# A helical minibinder against a nuclear transport factor 2 family protein

The starting design is a 64-residue minibinder that lays its first helix across a nuclear transport factor 2 family protein from Propionibacteriales.

Target sequence: MEAAVNKQAAINGYAAFSAMDPEAAMKDISDSILWVVGGNNLLTGEYVGKQAVGDLWMKIVEKGFKTTPREFIAEGDKVVVLCDTELDGELGQTADVLSYDAEGKLVRFDTFGDEAVLDRVFPI

Starting binder: DEEALLNHRLFAYRLEYWLLENDDDDDDDGESKRERKRKVKRLIEDAKRELREYLRERRRRRRR

Predicted starting complex, target first:
Amino acid sequence: MEAAVNKQAAINGYAAFSAMDPEAAMKDISDSILWVVGGNNLLTGEYVGKQAVGDLWMKIVEKGFKTTPREFIAEGDKVVVLCDTELDGELGQTADVLSYDAEGKLVRFDTFGDEAVLDRVFPI
Amino acid sequence: DEEALLNHRLFAYRLEYWLLENDDDDDDDGESKRERKRKVKRLIEDAKRELREYLRERRRRRRR
Repeated sequence: MEAAVNKQAAINGYAAFSAMDPEAAMKDISDSILWVVGGNNLLTGEYVGKQAVGDLWMKIVEKGFKTTPREFIAEGDKVVVLCDTELDGELGQTADVLSYDAEGKLVRFDTFGDEAVLDRVFPI
Repeated sequence: DEEALLNHRLFAYRLEYWLLENDDDDDDDGESKRERKRKVKRLIEDAKRELREYLRERRRRRRR
């Protein structure tokens, strides 16, 4: 969709997640979502579909995951979100890259910068 | 911190309820799934009540 529309969808999604509202957080996510987790840890891999993403969210929420978006940068079909994070009491920062389809739904999510924290909290 | 722990527990229960509602695999026993959904919904209400009590007690302490 248009960059401004995508940006607002991203803003709404992060707000819903912070409000602990999974239905609202999933509202603008495609049924075909590809959520990518990097690093070398128990969570590393690709999560396809909302059920897999929800399962992933369960694991990080159970470890006290919080994310505070500081800036949303939208261009074309992408929104980059710069976040301060906490996971299992450890503070970090991420750059999340959100890709939207023509319907305004999130079809791909990539996070960068959290690999070391994830490796420590979810060790193989 | 107690508030953070209560919030994350509530979110986890709400996520579990959402996952049960949106499960694509329907060949499970319908009564077993319904019973688990009922149990999780009760856990959500219990967690909400616990959070409200914590916040009320914290507010009273700060006014004193």

Binder Phe11, Leu15 and Trp18 cover a largely nonpolar patch around target Pro22. Binder His8 and Arg14 hydrogen-bond to the target backbone, and the backbones of binder Leu19 and Asn22 bond to target Gln51. All structures and outcomes here are computed, with no experiment behind them.

Each candidate mutates the best design so far and is compared with it.

## Asn7Arg, His8Ile, Glu16Arg

With arginine in place of Asn7 and Glu16, and isoleucine in place of His8, predicted binding falls far behind the start. No reliable pose emerges. These positions originally meet target Met20, Met58 and the Val61 region, but the loss cannot be traced to any one.

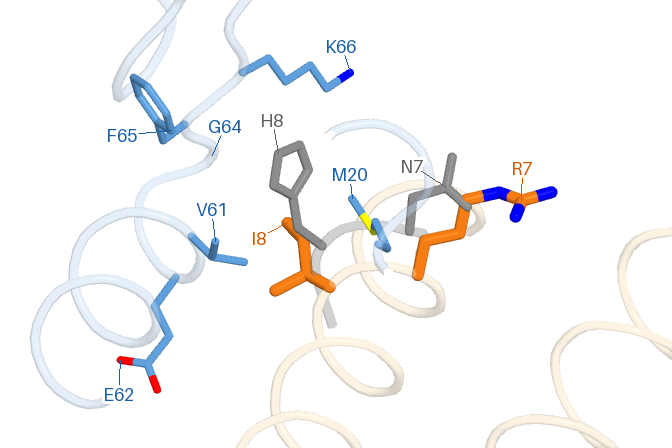
His8Ile and Asn7Arg near target Met20, Val61 and Lys66, with old side chains gray, new ones orange and target residues blue. Dashes in these pictures mark polar contacts in a single prediction; some don't hold up in repeat predictions, and the text doesn't count them.

## His8Ala, Asp24Pro, Arg63Gly

According to the model, alanine in place of His8, proline in place of Asp24 and glycine in place of Arg63 increase binding. Ala8 gives up histidine's hydrogen bonds and only grazes target Val61, while Gly63 makes no lasting contact. Loop residue Pro24 newly rests against target Gln51, perhaps stiffening the helix exit, and binder Leu19 reaches target Asp55. All three mutations are kept.

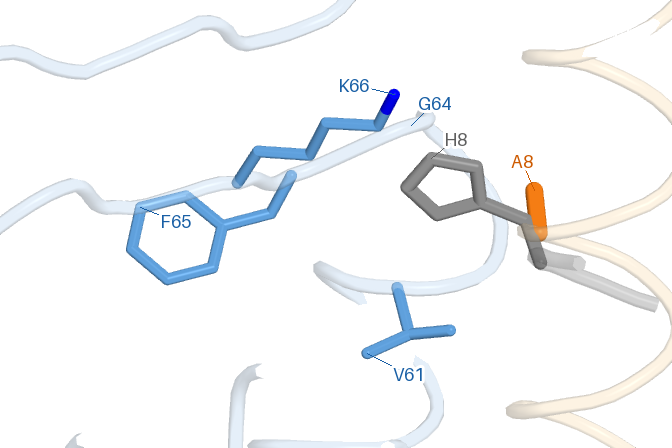
His8Ala beside target Val61, Gly64, Phe65 and Lys66.

## Asp1Ser, Arg14Leu

Serine in place of Asp1 with leucine in place of Arg14 is predicted to enhance affinity. Position 1 stays off the target. Leu14 trades arginine's hydrogen bond for packing against target Met20 and keeps the Pro22 contact, though binder Asn7 loosens from Met20. A nonpolar side chain plausibly suits these nonpolar neighbors. Both mutations carry forward.

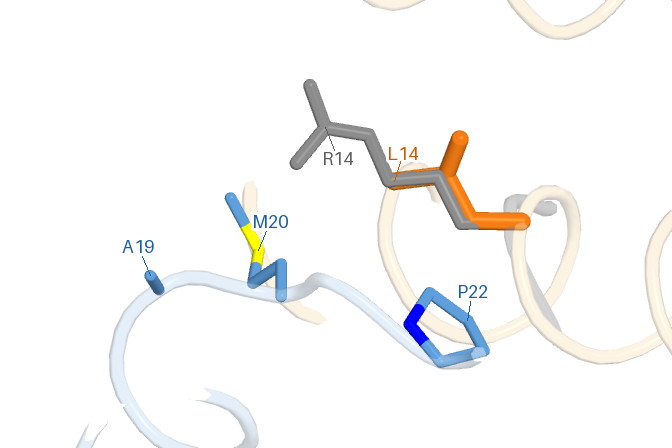
Arg14Leu beside target Ala19, Met20 and Pro22.

## Leu15Phe, Asn22Val, Asp23Glu

The computed effect of phenylalanine in place of Leu15, valine in place of Asn22 and glutamate in place of Asp23 is a large reduction in binding. The pose becomes uncertain. Leu15 fits among target Pro22, Trp57, Met58 and Val61, where a ring may be too bulky, although the two mutations near target Gln51 could also matter.

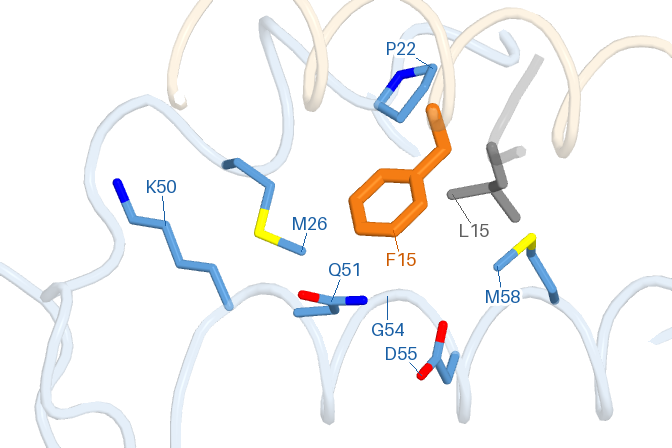
Leu15Phe with target Pro22, Gly54 and Met58.

## Phe11Ile, Leu15Tyr

With isoleucine in place of Phe11 and tyrosine in place of Leu15, modelled binding trails badly. No dependable placement is found. Isoleucine may underfill the space among target Phe17, Met20, Pro22 and Val61, while tyrosine may crowd the neighboring site.

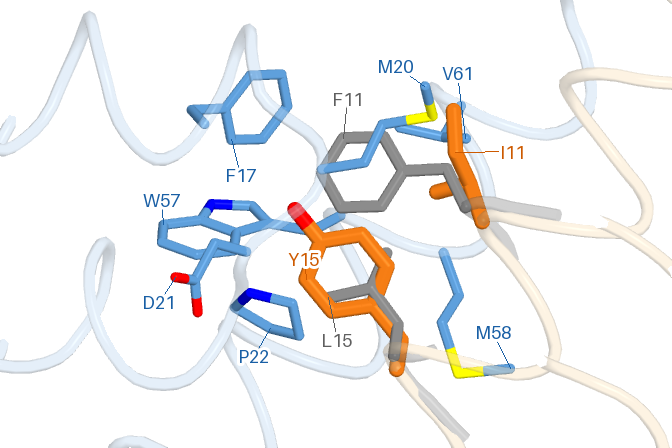
Leu15Tyr and Phe11Ile with target Phe17, Pro22, Trp57 and Met58.

## Asn7Leu, Trp18Val, Pro24Ser

In the model, leucine in place of Asn7, valine in place of Trp18 and serine in place of Pro24 sharply decrease binding. The binder has no convincing pose. Trp18 spans target Pro22, Glu23, Met26 and Lys50 and hydrogen-bonds to Glu23. Valine has neither that reach nor a side-chain donor, making it the likeliest cause.

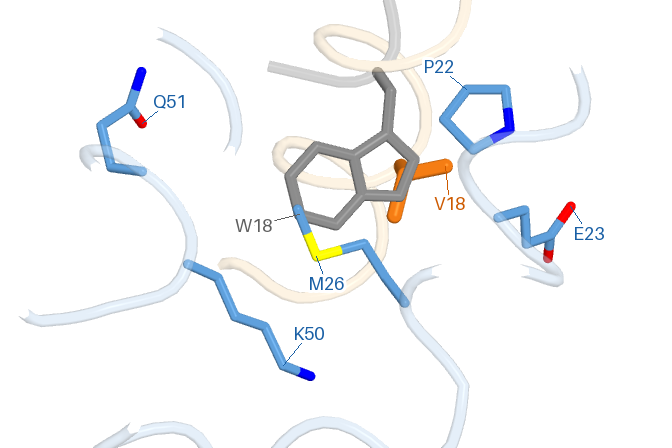
Trp18Val facing target Pro22, Glu23, Met26 and Lys50.

## Ala12Lys, Leu19Asn

Lysine in place of Ala12 with asparagine in place of Leu19 is predicted to reduce affinity greatly. Lys12 forms a salt bridge with target Glu62, and Asn19 hydrogen-bonds to target Asp55. However, leucine's contacts with target Gln51 and Met58 disappear. Polar pairs must compete with water and may not repay the lost packing.

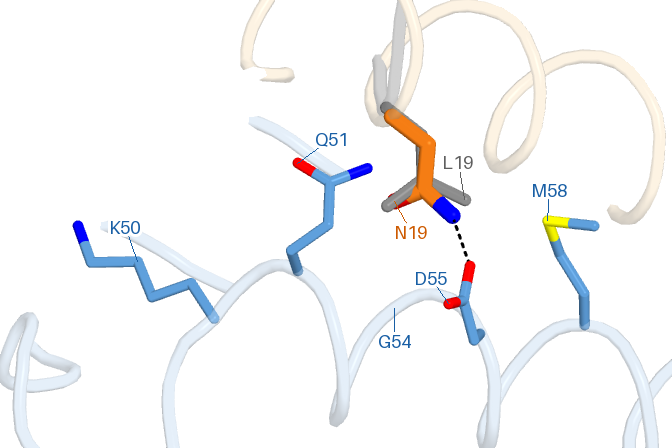
Leu19Asn with target Gln51, Gly54, Asp55 and Met58.

## Phe11Thr, Leu14Val, Leu15Ile

The modelled effect of threonine in place of Phe11, valine in place of Leu14 and isoleucine in place of Leu15 is a steep decline. Position 11 loses target Phe17 and Pro22, position 14 loses Met20, and position 15 exchanges Pro22 for Gly54. All three newcomers branch near the backbone, which may weaken the helix as well as its fit.

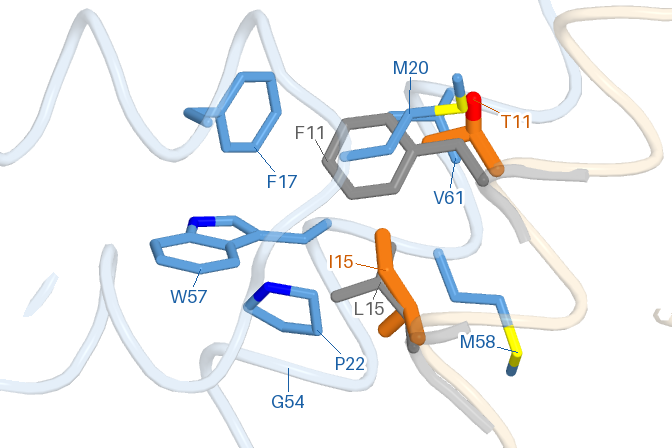
Leu15Ile and Phe11Thr with target Phe17, Pro22, Gly54 and Trp57.

## Leu15Glu, Leu19Glu

With glutamate in place of both Leu15 and Leu19, predicted binding drops far below the best design so far. No pose is trustworthy. Keeping the old arrangement would presumably bury one carboxylate beside target Trp57 and Met58 and push another toward the like-charged Asp55.

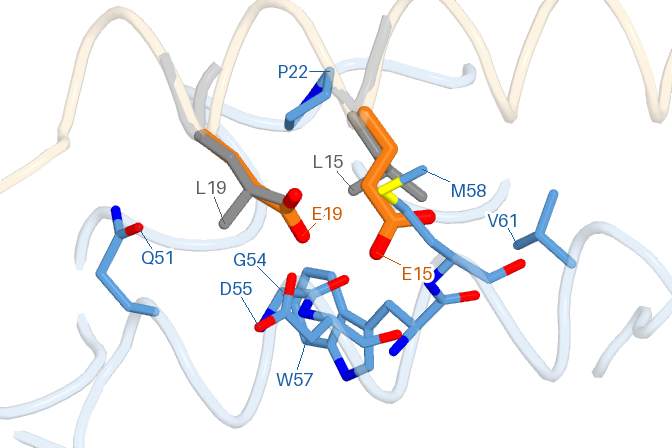
Leu19Glu and Leu15Glu, laid onto the earlier design's pose, near target Asp55, Trp57 and Met58.

## Phe11Leu, Glu16Asp, Leu19Ile

According to the model, leucine in place of Phe11, aspartate in place of Glu16 and isoleucine in place of Leu19 greatly decrease binding. The pose is unresolved. Each mutation preserves chemical class, so shape probably matters: position 11 loses its ring, 16 shortens beside target Met58, and 19 branches differently beside target Gly54.

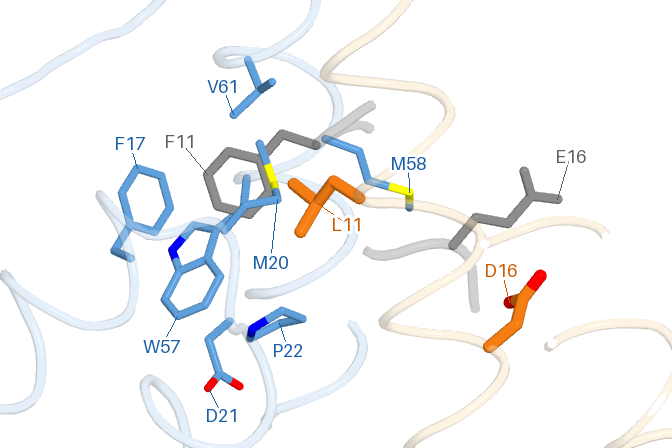
Phe11Leu and Glu16Asp with target Phe17, Pro22 and Met58.

## Ala4Asp, Ala12Ile, Asp27Ser

Aspartate in place of Ala4, isoleucine in place of Ala12 and serine in place of Asp27 are together predicted to enhance affinity. Asp4 gains a salt bridge to target Lys66, despite nearby Glu86. Ile12 packs against target Val61 and Glu62, which alanine only brushed, and Ser27 stays clear. Binder Asp23 settles against target Gln51, while Leu15 loses target Val61. The added contacts may share the credit, and all three mutations are kept.

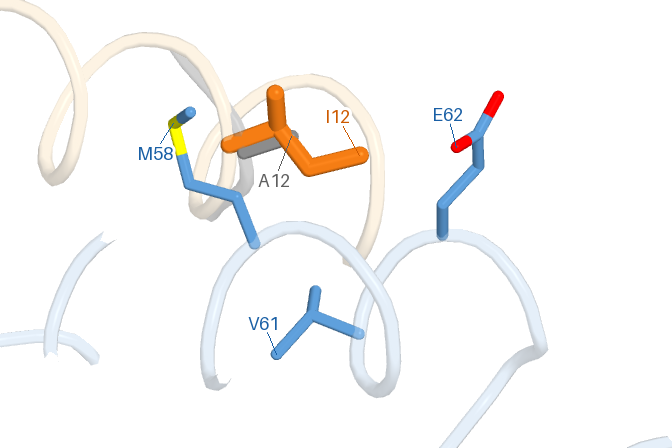
Ala12Ile beside target Met58, Val61 and Glu62.

## Asn7Arg, Lys48Arg, Arg52Glu

The computed effect of arginine in place of Asn7 and Lys48, with glutamate in place of Arg52, is roughly neutral. Arg7 leans on target Met20 as asparagine does, and the second-helix positions lie off the interface. This tolerance suggests that the first candidate's loss came from its other mutations. Nothing is adopted.

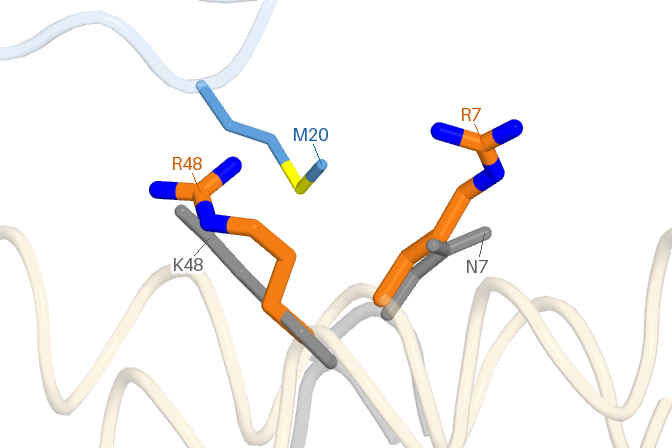
Asn7Arg and Lys48Arg, with target Met20.

## Ile44Val, Asp46Gly

With valine in place of Ile44 and glycine in place of Asp46, predicted binding resembles that of the best design so far, which stands. Neither second-helix position holds the target, although binder Leu19 slips from target Asp55.

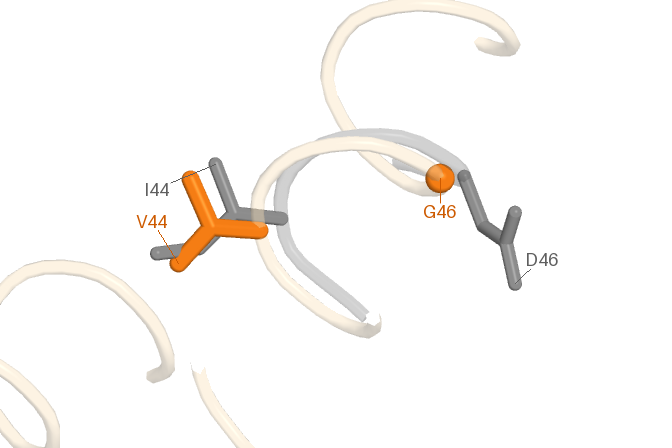
Ile44Val and Asp46Gly, with no target residue close enough to draw.

## Ala8Tyr, Leu14Met, Asp23Asn

In the model, tyrosine in place of Ala8, methionine in place of Leu14 and asparagine in place of Asp23 strongly decrease binding. Tyr8 adds packing against target Val61, Gly64 and Lys66, and Met14 retains target Pro22, but binder Asn23 and Pro24 draw back from target Gln51. The large ring may unseat the helix, though the contacts do not fully explain the drop.

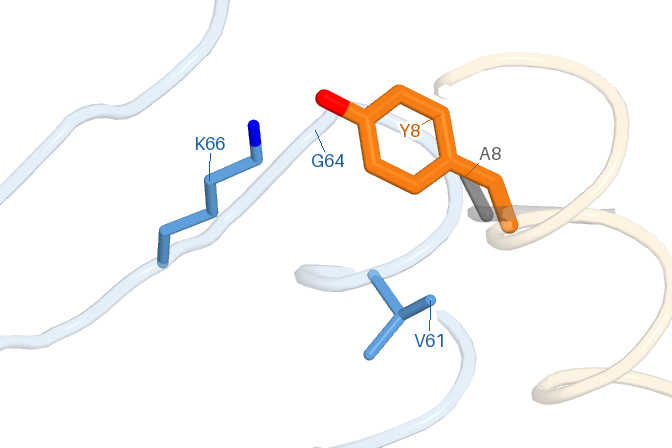
Ala8Tyr beside target Val61, Gly64 and Lys66.

## Leu14Thr, Glu16Arg, Asp29Ser

Threonine in place of Leu14, arginine in place of Glu16 and serine in place of Asp29 are predicted to reduce affinity greatly. Thr14 keeps target Pro22, Arg16 hardly reaches target Met58, and Ser29 stays clear. Binder Trp18 loses its hold on target Pro22 and its hydrogen bond to Glu23, which may outweigh new packing by binder Ile12 and Leu15.

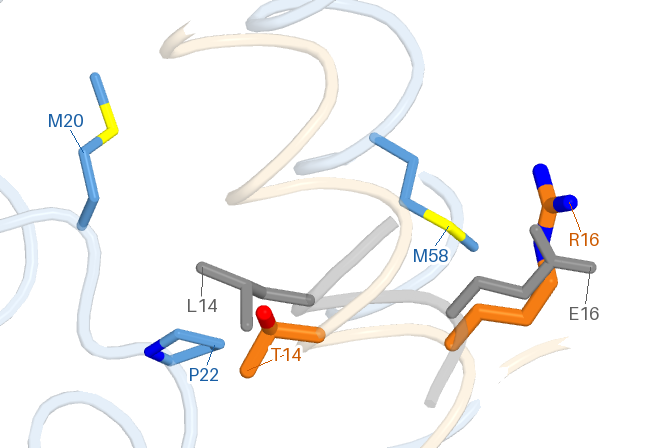
Leu14Thr and Glu16Arg with target Met20, Pro22 and Met58.

## Phe11Ser, Ile12Phe

The modelled effect of serine in place of Phe11 and phenylalanine in place of Ile12 is a large loss, with no credible pose. A ring one position along points elsewhere on the helix, so it probably cannot fill the vacancy beside target Phe17.

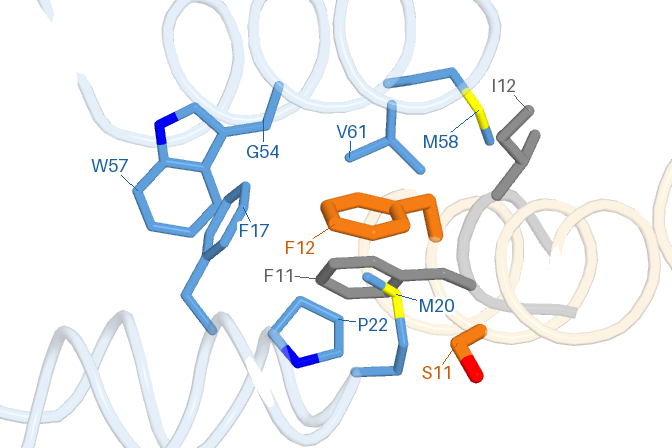
Ile12Phe and Phe11Ser with target Phe17, Met58 and Val61.

## Glu16Tyr, Trp18Met, Leu19Phe

With tyrosine in place of Glu16, methionine in place of Trp18 and phenylalanine in place of Leu19, predicted binding trails by a wide margin. The binder shifts: Tyr16 takes over target Gln51, Gly54 and Asp55, while Phe19 moves to target Met26, Lys50 and Trp57. The hydrogen bonds from binder positions 18, 19 and 22 vanish, and the new contacts apparently cannot compensate.

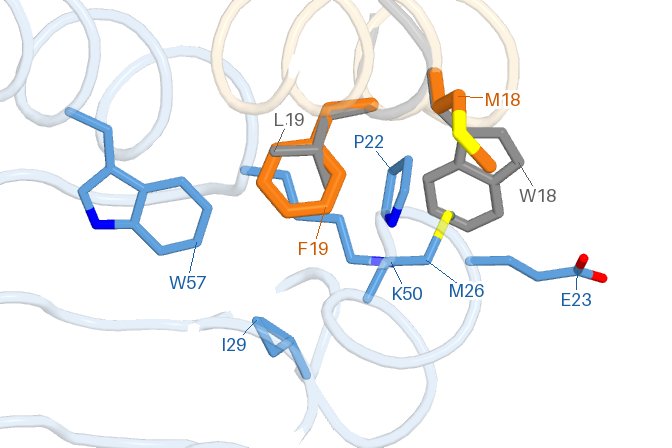
Leu19Phe and Trp18Met near target Met26, Lys50 and Trp57, with the old binder laid onto the new pose.

## Glu2Arg, Leu10Tyr, Leu20Ile

According to the model, arginine in place of Glu2, tyrosine in place of Leu10 and isoleucine in place of Leu20 leave binding essentially unaffected. Tyr10 covers target Met20 as leucine does, and the other two lack steady contacts. Extra packing by binder Ala8 and Ile12 brings no clear gain, and the mutations are not kept.

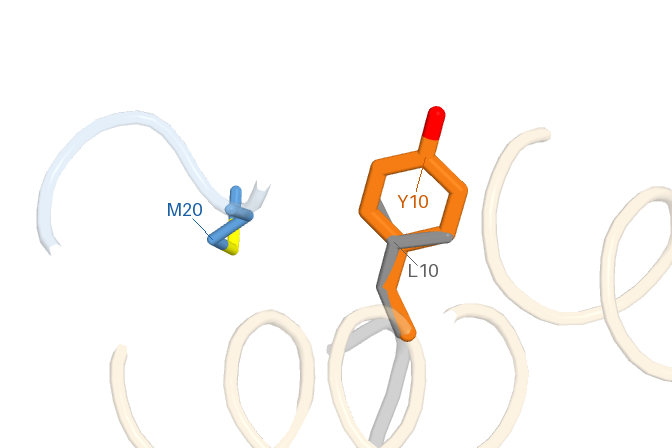
Leu10Tyr beside target Met20.

## The resulting design and the target's preferences

The best design overall combines Asp1Ser, Ala4Asp, His8Ala, Ala12Ile, Arg14Leu, Asp24Pro, Asp27Ser and Arg63Gly. Its interface is confidently modelled, and its predicted binding far exceeds that of the start.

Its sequence: SEEDLLNARLFIYLLEYWLLENDPDDSDDGESKRERKRKVKRLIEDAKRELREYLRERRRRRGR

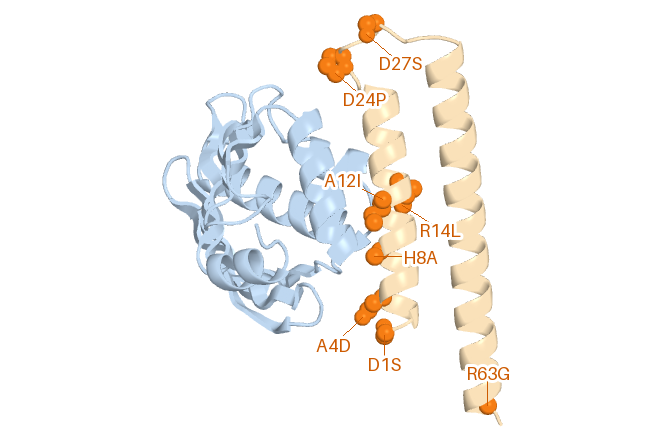
The final complex, target pale blue and binder pale orange, with side chains that differ from the start as orange spheres.

Because mutations came in groups, individual preferences are inferences. The predictions favor a binder core of aromatic Phe11 against target Phe17 and Pro22, Leu15 against target Trp57 and Met58, Trp18 donating a hydrogen bond to target Glu23, and Leu19 over target Gly54. Around this core, they favor an acid at binder position 4 for target Lys66, a small residue at 8, aliphatic side chains at 12 and 14, glutamate at 16, and Asn22, Asp23 and Pro24 beside target Gln51.

Binder positions 7 and 10 and the tested second-helix sites tolerate some change. The predictions argue against shrinking the binder's aromatic anchors, putting rings or polar groups at 15 or 19, and trading close nonpolar packing for polar pairs.